The target is a UPF0223 family protein from Bacillaceae.

Target sequence: MSDQVYFPISQNWSTEEVIDVVQFFEVVHQAYMKGASREEIMSAYRAFQQVVPSKSEEKQHFKEYEKQSGEIPFYVVRNAKQAKAGAIIRMN

Starting nanobody, numbered sequentially along the chain: EVQLQASGGGLVQAGGSLRLSCAASRSISNIILSGWYRQAPGKQRELVASILGNGVTLYPDSVKGRFAISRDNAENTVYLQMNSLKPEDTAVYYCNTYTRGNRHFWGQGTQVTVSS

Co-folded model of the target and the binder:
Amino acid sequence: MSDQVYFPISQNWSTEEVIDVVQFFEVVHQAYMKGASREEIMSAYRAFQQVVPSKSEEKQHFKEYEKQSGEIPFYVVRNAKQAKAGAIIRMN
Amino acid sequence: EVQLQASGGGLVQAGGSLRLSCAASRSISNIILSGWYRQAPGKQRELVASILGNGVTLYPDSVKGRFAISRDNAENTVYLQMNSLKPEDTAVYYCNTYTRGNRHFWGQGTQVTVSS
């Protein structure tokens, strides 16, 4: 059995789709740095979901991102969903 | 104005290696991603590697374990190390950088030819 590195970016994605996926992970990173608004996170997550509608693929992308970065996208999205409008999500 | 210069292509035998360079004429602020794409004759341009502003790297399955992207901020250069090259990797390789404000910078292509 080979060790596989899961690739959250598909070769079949357009340039705009790649950007949407990457911008979500950029917003996750901002939540771990100086914080990101609930609205920024949810907007980026919705754009990510349009490119990656499968929950199993989403989990694979989240896992690989966490492996490389130490940041956990699931918690960022969960905290944003539970927050009031205008809240700043800071994962610190 | 920032210019991207891709270089390092050439002719190599199957199983060989090449390292591509994508040098920016000056530092680029607010990088969201840098990437390498390739296009073979009669095919659509396809992504082969990306590196995010925070250093996370992304690859499609087709280059699994063979290609590695890296960034040297002091040199304003993004590299693509290509190992175990196959004839199917023959293509023109293009680099890009995408920044906040929806700014795209593309380099001219560099030809990679892998002989059997």

All structures and binding effects here are computed by a model, not measured.

## Trial 1: S29D and G101S

The binder's Ser29 in CDR1 and Gly101 in CDR3 make no steady contact with the target. True or false: S29D with G101S changes predicted binding very little?

False; predicted binding improves. Neither new residue makes a steady contact either, so the contacts leave the gain unexplained. This variant becomes the parent sequence, the best design so far, on which further substitutions are made.

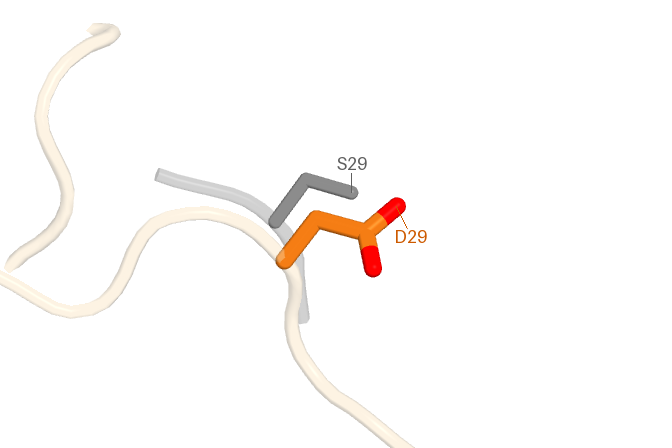
S29D, with the old side chain gray and the new one orange; target residues, blue in these close-ups, are too distant to appear here. In every panel, a dashed line is a polar contact in that particular model; the text follows the consensus of the predictions, so the two can differ.

## Trial 2: I32T and G55S

The binder's Ile32 grazes target Val22 and Gln23, while Gly55 in CDR2 brushes target Gln68. Would a variant with I32T and G55S bind better or worse than the parent sequence?

Far worse, the model predicts, and it finds no reliable pose. Threonine may be too polar beside the target's valine, or the CDR2 loop may need glycine's backbone freedom.

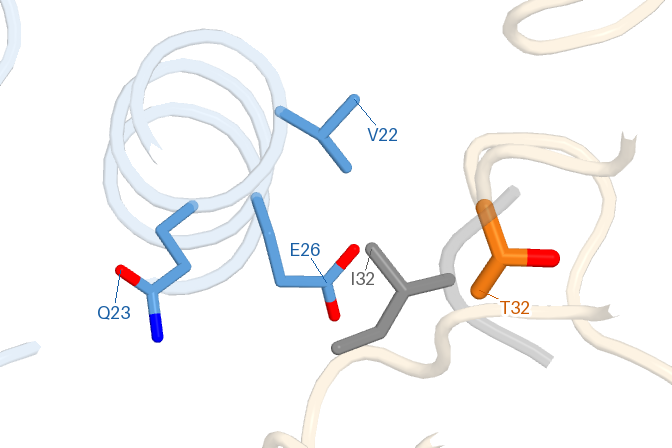
I32T with target Val22, Gln23 and Glu26.

## Trial 3: L58D and Y98S

In CDR2, the binder's Leu58 rests against target Phe7 and Ile9; in CDR3, Tyr98 lies on target Ile19. Could L58D with Y98S boost binding?

No, predicted binding falls, and the placement becomes uncertain. Both substitutions put a small polar group where a greasy surface met the target, so lost hydrophobic packing is a plausible cause.

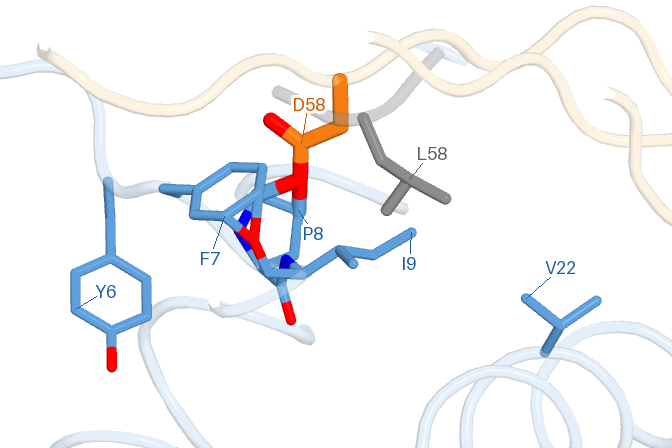
L58D with target Tyr6, Phe7, Pro8, Ile9 and Val22.

## Trial 4: L52K and L58Y

The binder's Leu52, also in CDR2, sits against target Val22, and Leu58 against target Phe7 and Ile9. Do L52K and L58Y weaken or strengthen the grip?

They greatly weaken the predicted grip, leaving no dependable pose. Lysine brings a charge to a nonpolar contact, and tyrosine's rigid ring may fit less well than leucine.

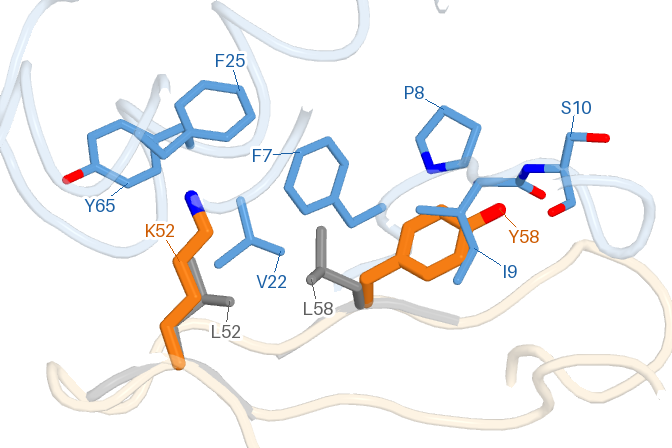
L52K and L58Y, laid onto the parent's pose, with target residues including Phe7, Ile9 and Val22.

## Trial 5: L58W and R100H

Alongside Leu58's contacts with target Phe7 and Ile9, the binder has a salt bridge from Arg100 in CDR3 to target Glu26. Do L58W and R100H leave it binding better or worse?

Worse, in the prediction. Trp58 reaches target Phe7, Trp13 and Phe25, while His100 touches Glu26 without a salt bridge. Histidine is short and mostly neutral, so the lost charge pair may outweigh any new aromatic packing.

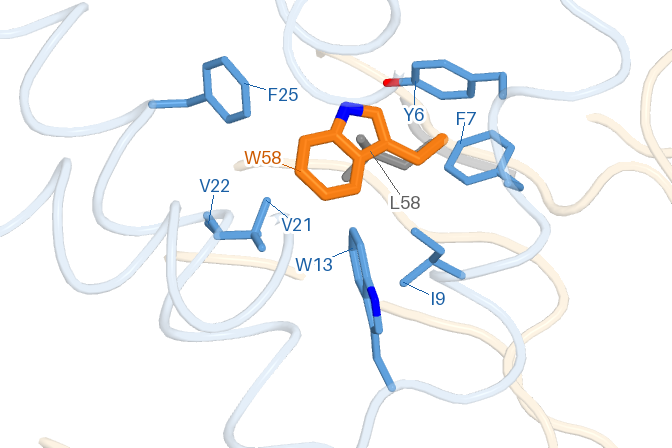
L58W with target residues including Phe7, Trp13 and Phe25.

## Trial 6: L52P and L58F

The binder's Leu52 still covers target Val22, and Leu58 target Phe7 and Ile9. What is the expected effect of L52P with L58F?

Binding is expected to diminish sharply, and no convincing pose emerges. Both replacements are nonpolar, which suggests that shape matters too: proline constrains the backbone, and phenylalanine is flat where leucine branches.

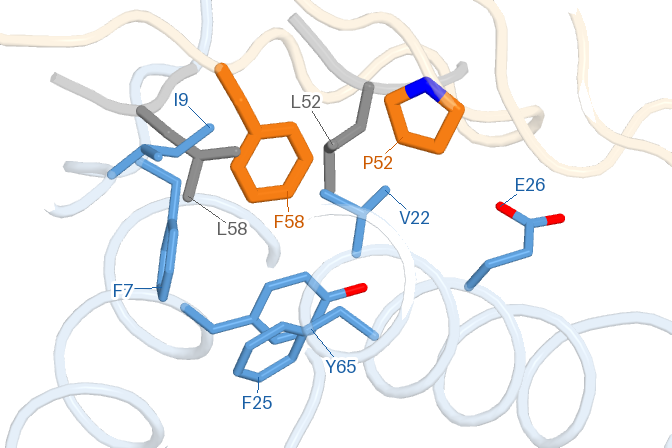
L52P and L58F with target residues including Phe7, Ile9 and Val22.

## Trial 7: I32F and L58D

The binder's Ile32 lightly touches target Val22 and Gln23, and Leu58 lies against target Phe7 and Ile9. True or false: I32F with L58D makes little difference?

False; predicted binding deteriorates badly, and the model cannot settle on a pose. Aspartate again puts a charge against nonpolar residues, and phenylalanine may crowd the target helix.

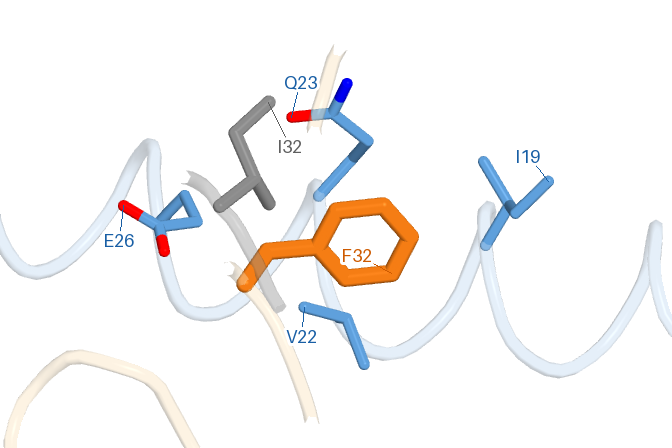
I32F with target Ile19, Val22, Gln23 and Glu26.

## Trial 8: L52E and V56T

The binder's Leu52 meets target Val22, while Val56 in CDR2 nestles against target Tyr65 and Gln68. Would L52E with V56T bind better or worse than the parent sequence?

Much worse, by prediction, with no trustworthy pose. Glutamate would be costly to bury near the target's acidic Glu26, and threonine keeps valine's shape but swaps a methyl for a hydroxyl. Either could hurt.

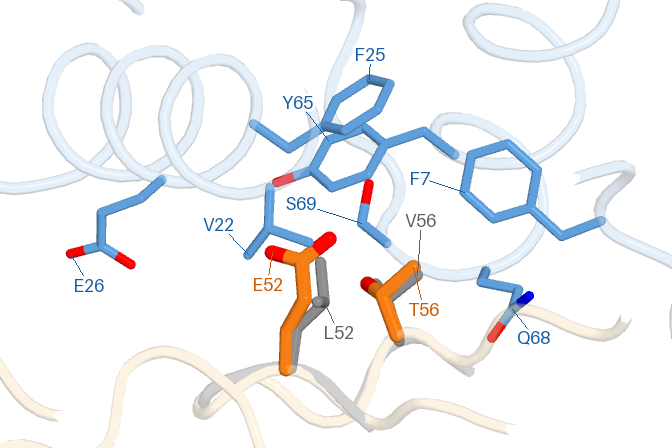
L52E and V56T, laid onto the parent's pose, with target residues including Val22, Glu26, Tyr65 and Gln68.

## Trial 9: I32L and L33Q

In CDR1, the binder's Ile32 skims target Val22 and Gln23, and Leu33 presses on target Ile19 and Val22. Could I32L with L33Q boost binding?

Yes, predicted binding improves, and both substitutions enter the parent sequence. Leu32 lies against target Glu26, and Gln33 keeps the Val22 contact, perhaps through the hydrocarbon part of its side chain. In the binder's framework, Lys64 gains a salt bridge to target Glu64, while Leu47 and Pro60 lose target Ile9. The gain cannot be assigned to one change.

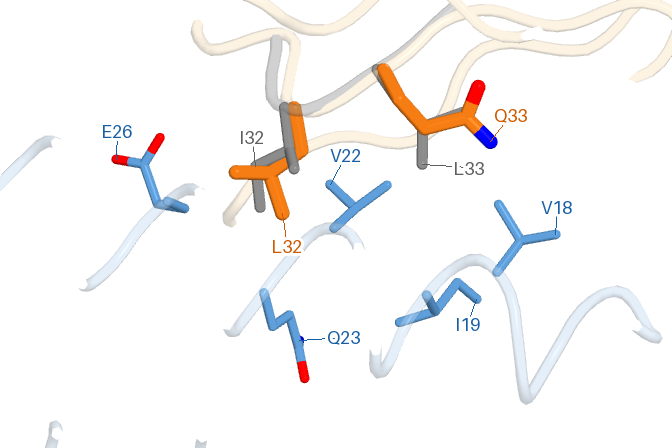
I32L and L33Q with target Val18, Ile19, Val22, Gln23 and Glu26.

## Trial 10: S50K and Y98M

The binder's Ser50 in CDR2 has no steady target contact, whereas Tyr98 covers target Ile19. Do S50K and Y98M weaken or strengthen the grip?

The modelled grip weakens greatly, and the pose becomes unreliable. Methionine may be a poor stand-in for a broad ring, or lysine may lack room where serine fitted.

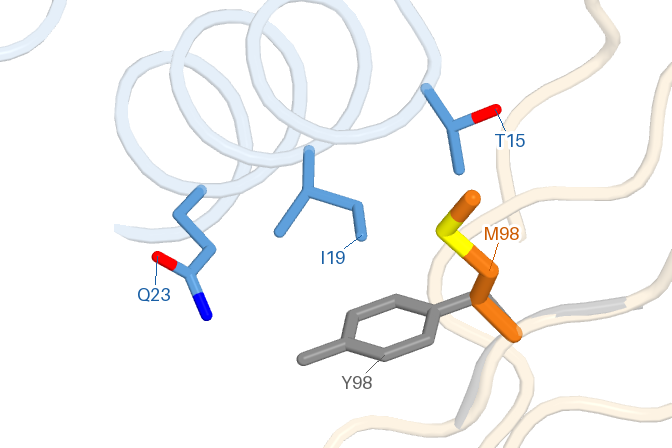
Y98M, laid onto the parent's pose, with target Thr15, Ile19 and Gln23.

## Trial 11: L52W and R100K

The binder's Leu52 touches target Val22, and Arg100 pairs with target Glu26. Do L52W and R100K leave binding better or worse?

Far worse in the model, which offers no credible pose. Tryptophan may be too bulky for leucine's place. Lysine keeps the positive charge, though it lacks arginine's forked hydrogen-bonding group.

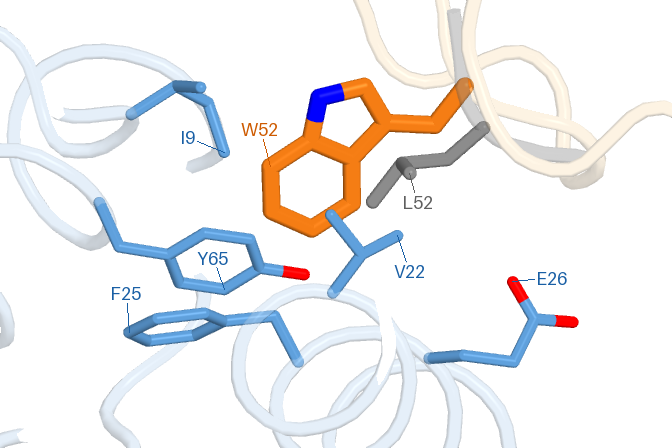
L52W with target Ile9, Val22, Phe25, Glu26 and Tyr65.

## Trial 12: L52Y and Y98F

The binder's Leu52 and Tyr98 rest on target Val22 and Ile19, respectively. What should we expect from L52Y with Y98F?

A large drop in predicted binding, with no secure placement. Another ring at position 52 suggests crowding. However, phenylalanine also lacks Tyr98's hydroxyl, and that tyrosine hydrogen-bonds to target Gln23 in the starting design.

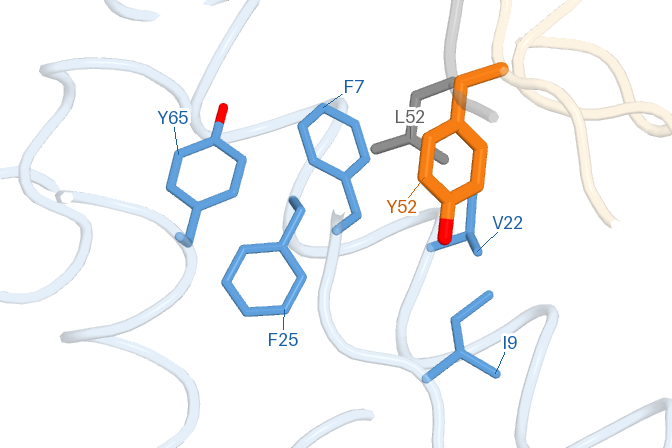
L52Y with target Phe7, Ile9, Val22, Phe25 and Tyr65.

## Trial 13: L32D and R100Y

The binder's Leu32 and Arg100 both meet target Glu26, one by packing and one by a salt bridge. True or false: L32D with R100Y changes binding very little?

False; computed binding deteriorates steeply, and no firm pose remains. The pair removes a positive charge and adds a negative one beside the target's glutamate, probably trading attraction for repulsion.

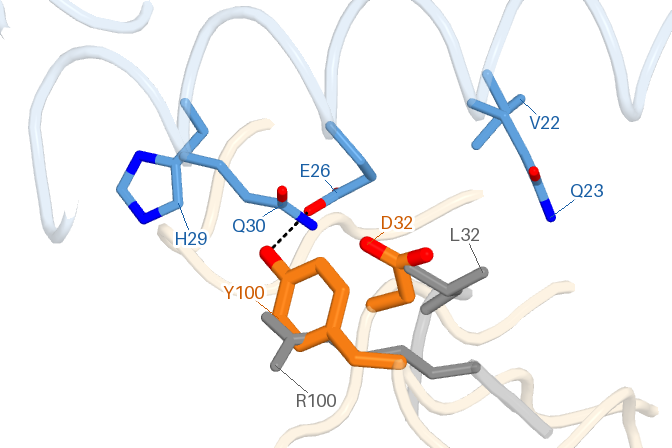
L32D and R100Y with target Val22, Gln23, Glu26, His29 and Gln30.

## Trial 14: N54S and R100A

The binder's Asn54 in CDR2 leans on target His29 and hydrogen-bonds to target Tyr65; Arg100 holds target Glu26. Would N54S with R100A bind better or worse?

Far worse, the model predicts. Ser54 only grazes Tyr65, and Ala100 has no steady contact. The pose shifts, with binder Leu47 regaining target Ile9 and binder Lys64 losing its salt bridge. Both new side chains seem too short to preserve the polar contacts.

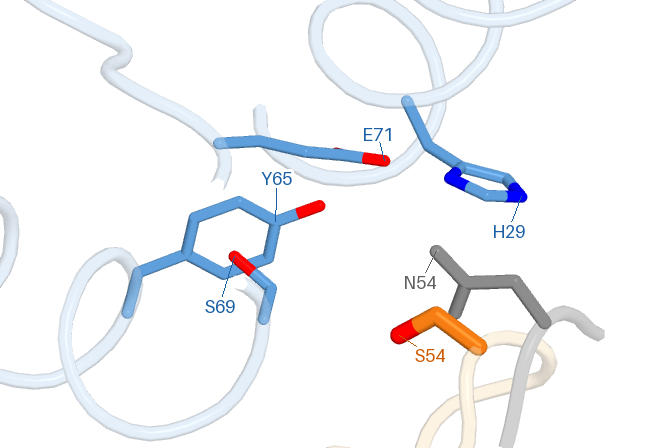
N54S with target His29, Tyr65, Ser69 and Glu71.

## Trial 15: L32I and H104N

The binder's Leu32 lies against target Glu26, and His104 in CDR3 brushes target Thr15 and Ile19. Could L32I with H104N boost binding?

Yes, predicted binding rises greatly, and this becomes the parent sequence. The restored Ile32 contacts both target Val22 and Glu26, while Asn104 keeps histidine's light contacts. Isoleucine's branching may fit the helix better, though its share is not isolated. Binder Lys64 loses its salt bridge, which therefore looks dispensable.

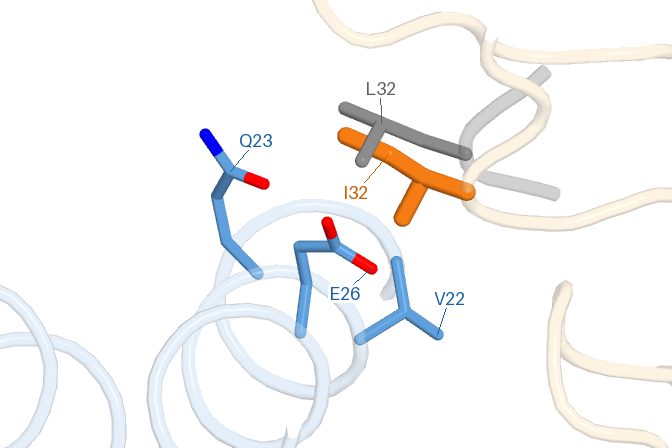
L32I with target Val22, Gln23 and Glu26.

## Trial 16: R100S and N104E

The binder's Arg100 bridges to target Glu26, and Asn104 skims target Thr15 and Ile19. Do R100S and N104E weaken or strengthen the grip?

They weaken the predicted grip. Ser100 makes no steady contact, and Glu104 just brushes Ile19. The missing salt bridge is a likely cause, although the added negative charge may contribute.

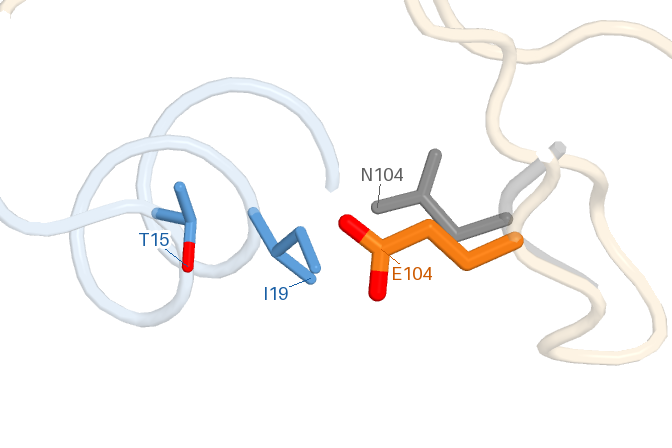
N104E with target Thr15 and Ile19.

## Trial 17: D29G and N104F

The binder's Asp29 has no steady target contact, and Asn104 sits lightly by target Thr15 and Ile19. Do D29G and N104F leave binding better or worse?

Much worse, as modelled. Phe104 now packs against Ile19, and Gly29 still has no steady partner, so the contacts do not explain the loss. Glycine might loosen CDR1, but that is conjecture.

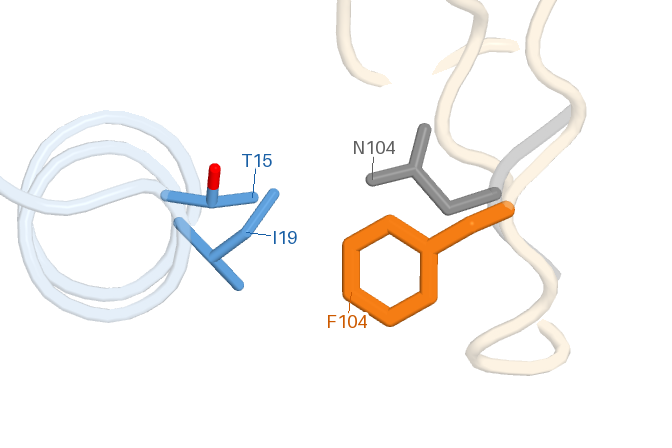
N104F with target Thr15 and Ile19.

## Trial 18: L52M and N54Y

The binder's Leu52 rests on target Val22, while Asn54 touches target His29 and hydrogen-bonds to target Tyr65. What is the expected effect of L52M with N54Y?

Essentially none is expected, and the parent sequence stays. Met52 spans target Val22, Phe25 and Glu26. Tyr54 keeps asparagine's contacts, adding packing against Tyr65 and a hydrogen bond to Phe25's backbone. Binder Tyr59 also gains a backbone hydrogen bond with target Phe7. Flexible, nonpolar methionine seems to fit, yet the extra contacts bring no net gain.

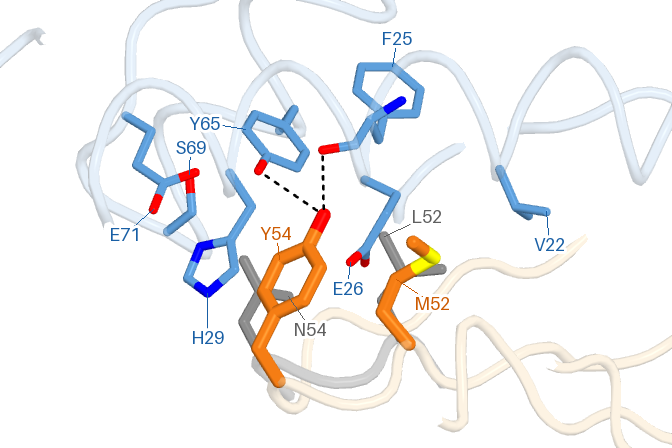
L52M and N54Y with target residues including Val22, Phe25, His29 and Tyr65.

## Trial 19: V56I and Y98W

The binder's Val56 fits against target Tyr65, Gln68 and Ser69, and Tyr98 against target Ile19 and Gln23. True or false: V56I with Y98W changes binding very little?

False; predicted binding falls sharply, with no reliable pose. Both substitutions enlarge side chains already in close contact, so one or both may overfill the space.

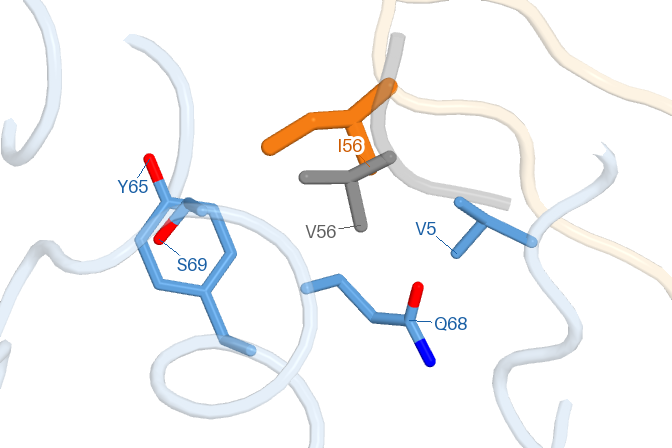
V56I with target Val5, Tyr65, Gln68 and Ser69.

## What the predictions favor

The best design comes from trial 15 and carries S29D, L33Q, G101S and H104N. It has a confidently modelled interface and is predicted to bind far better than the start.

Final sequence: EVQLQASGGGLVQAGGSLRLSCAASRSIDNIIQSGWYRQAPGKQRELVASILGNGVTLYPDSVKGRFAISRDNAENTVYLQMNSLKPEDTAVYYCNTYTRSNRNFWGQGTQVTVSS

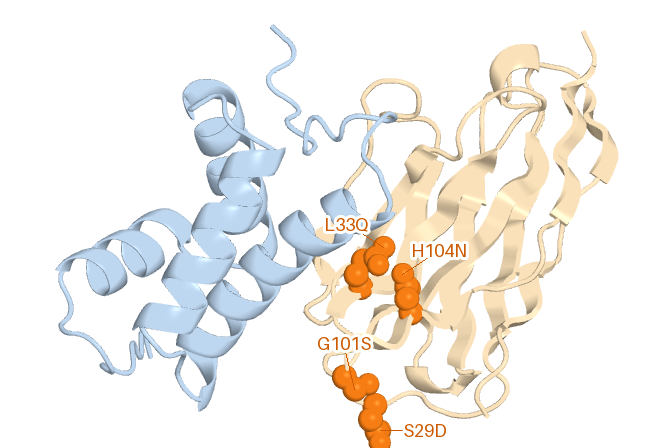
The final complex, with the target pale blue, the binder pale orange and side chains that differ from the start as orange spheres.

Because substitutions come in pairs, each preference is an inference. The predictions favor medium-sized nonpolar side chains at the center: binder Ile32 and Leu52 on target Val22, Leu58 on target Phe7, and Val56 against target Tyr65, Gln68 and Ser69. Methionine appears tolerated at binder position 52, and glutamine at 33.

Around these, they favor binder Tyr98 over target Ile19 and Gln23, Arg100 paired with target Glu26, and a side chain at 54, asparagine or tyrosine, that can hydrogen-bond to target Tyr65. Binder Asp29 and the small, neutral Asn104 are worth keeping, though contacts do not show why. Unchanged binder residues add further hydrogen bonds: Thr57 to target Gln68, Glu46 and Ser62 to target Gln11, and Lys64 to the backbone of target Gln4.

The predictions disfavor charges or rings at binder positions 32, 52 and 58, and every variant that replaces Val56, Tyr98 or Arg100. They reward a close fit and the salt bridge to target Glu26 more than added bulk.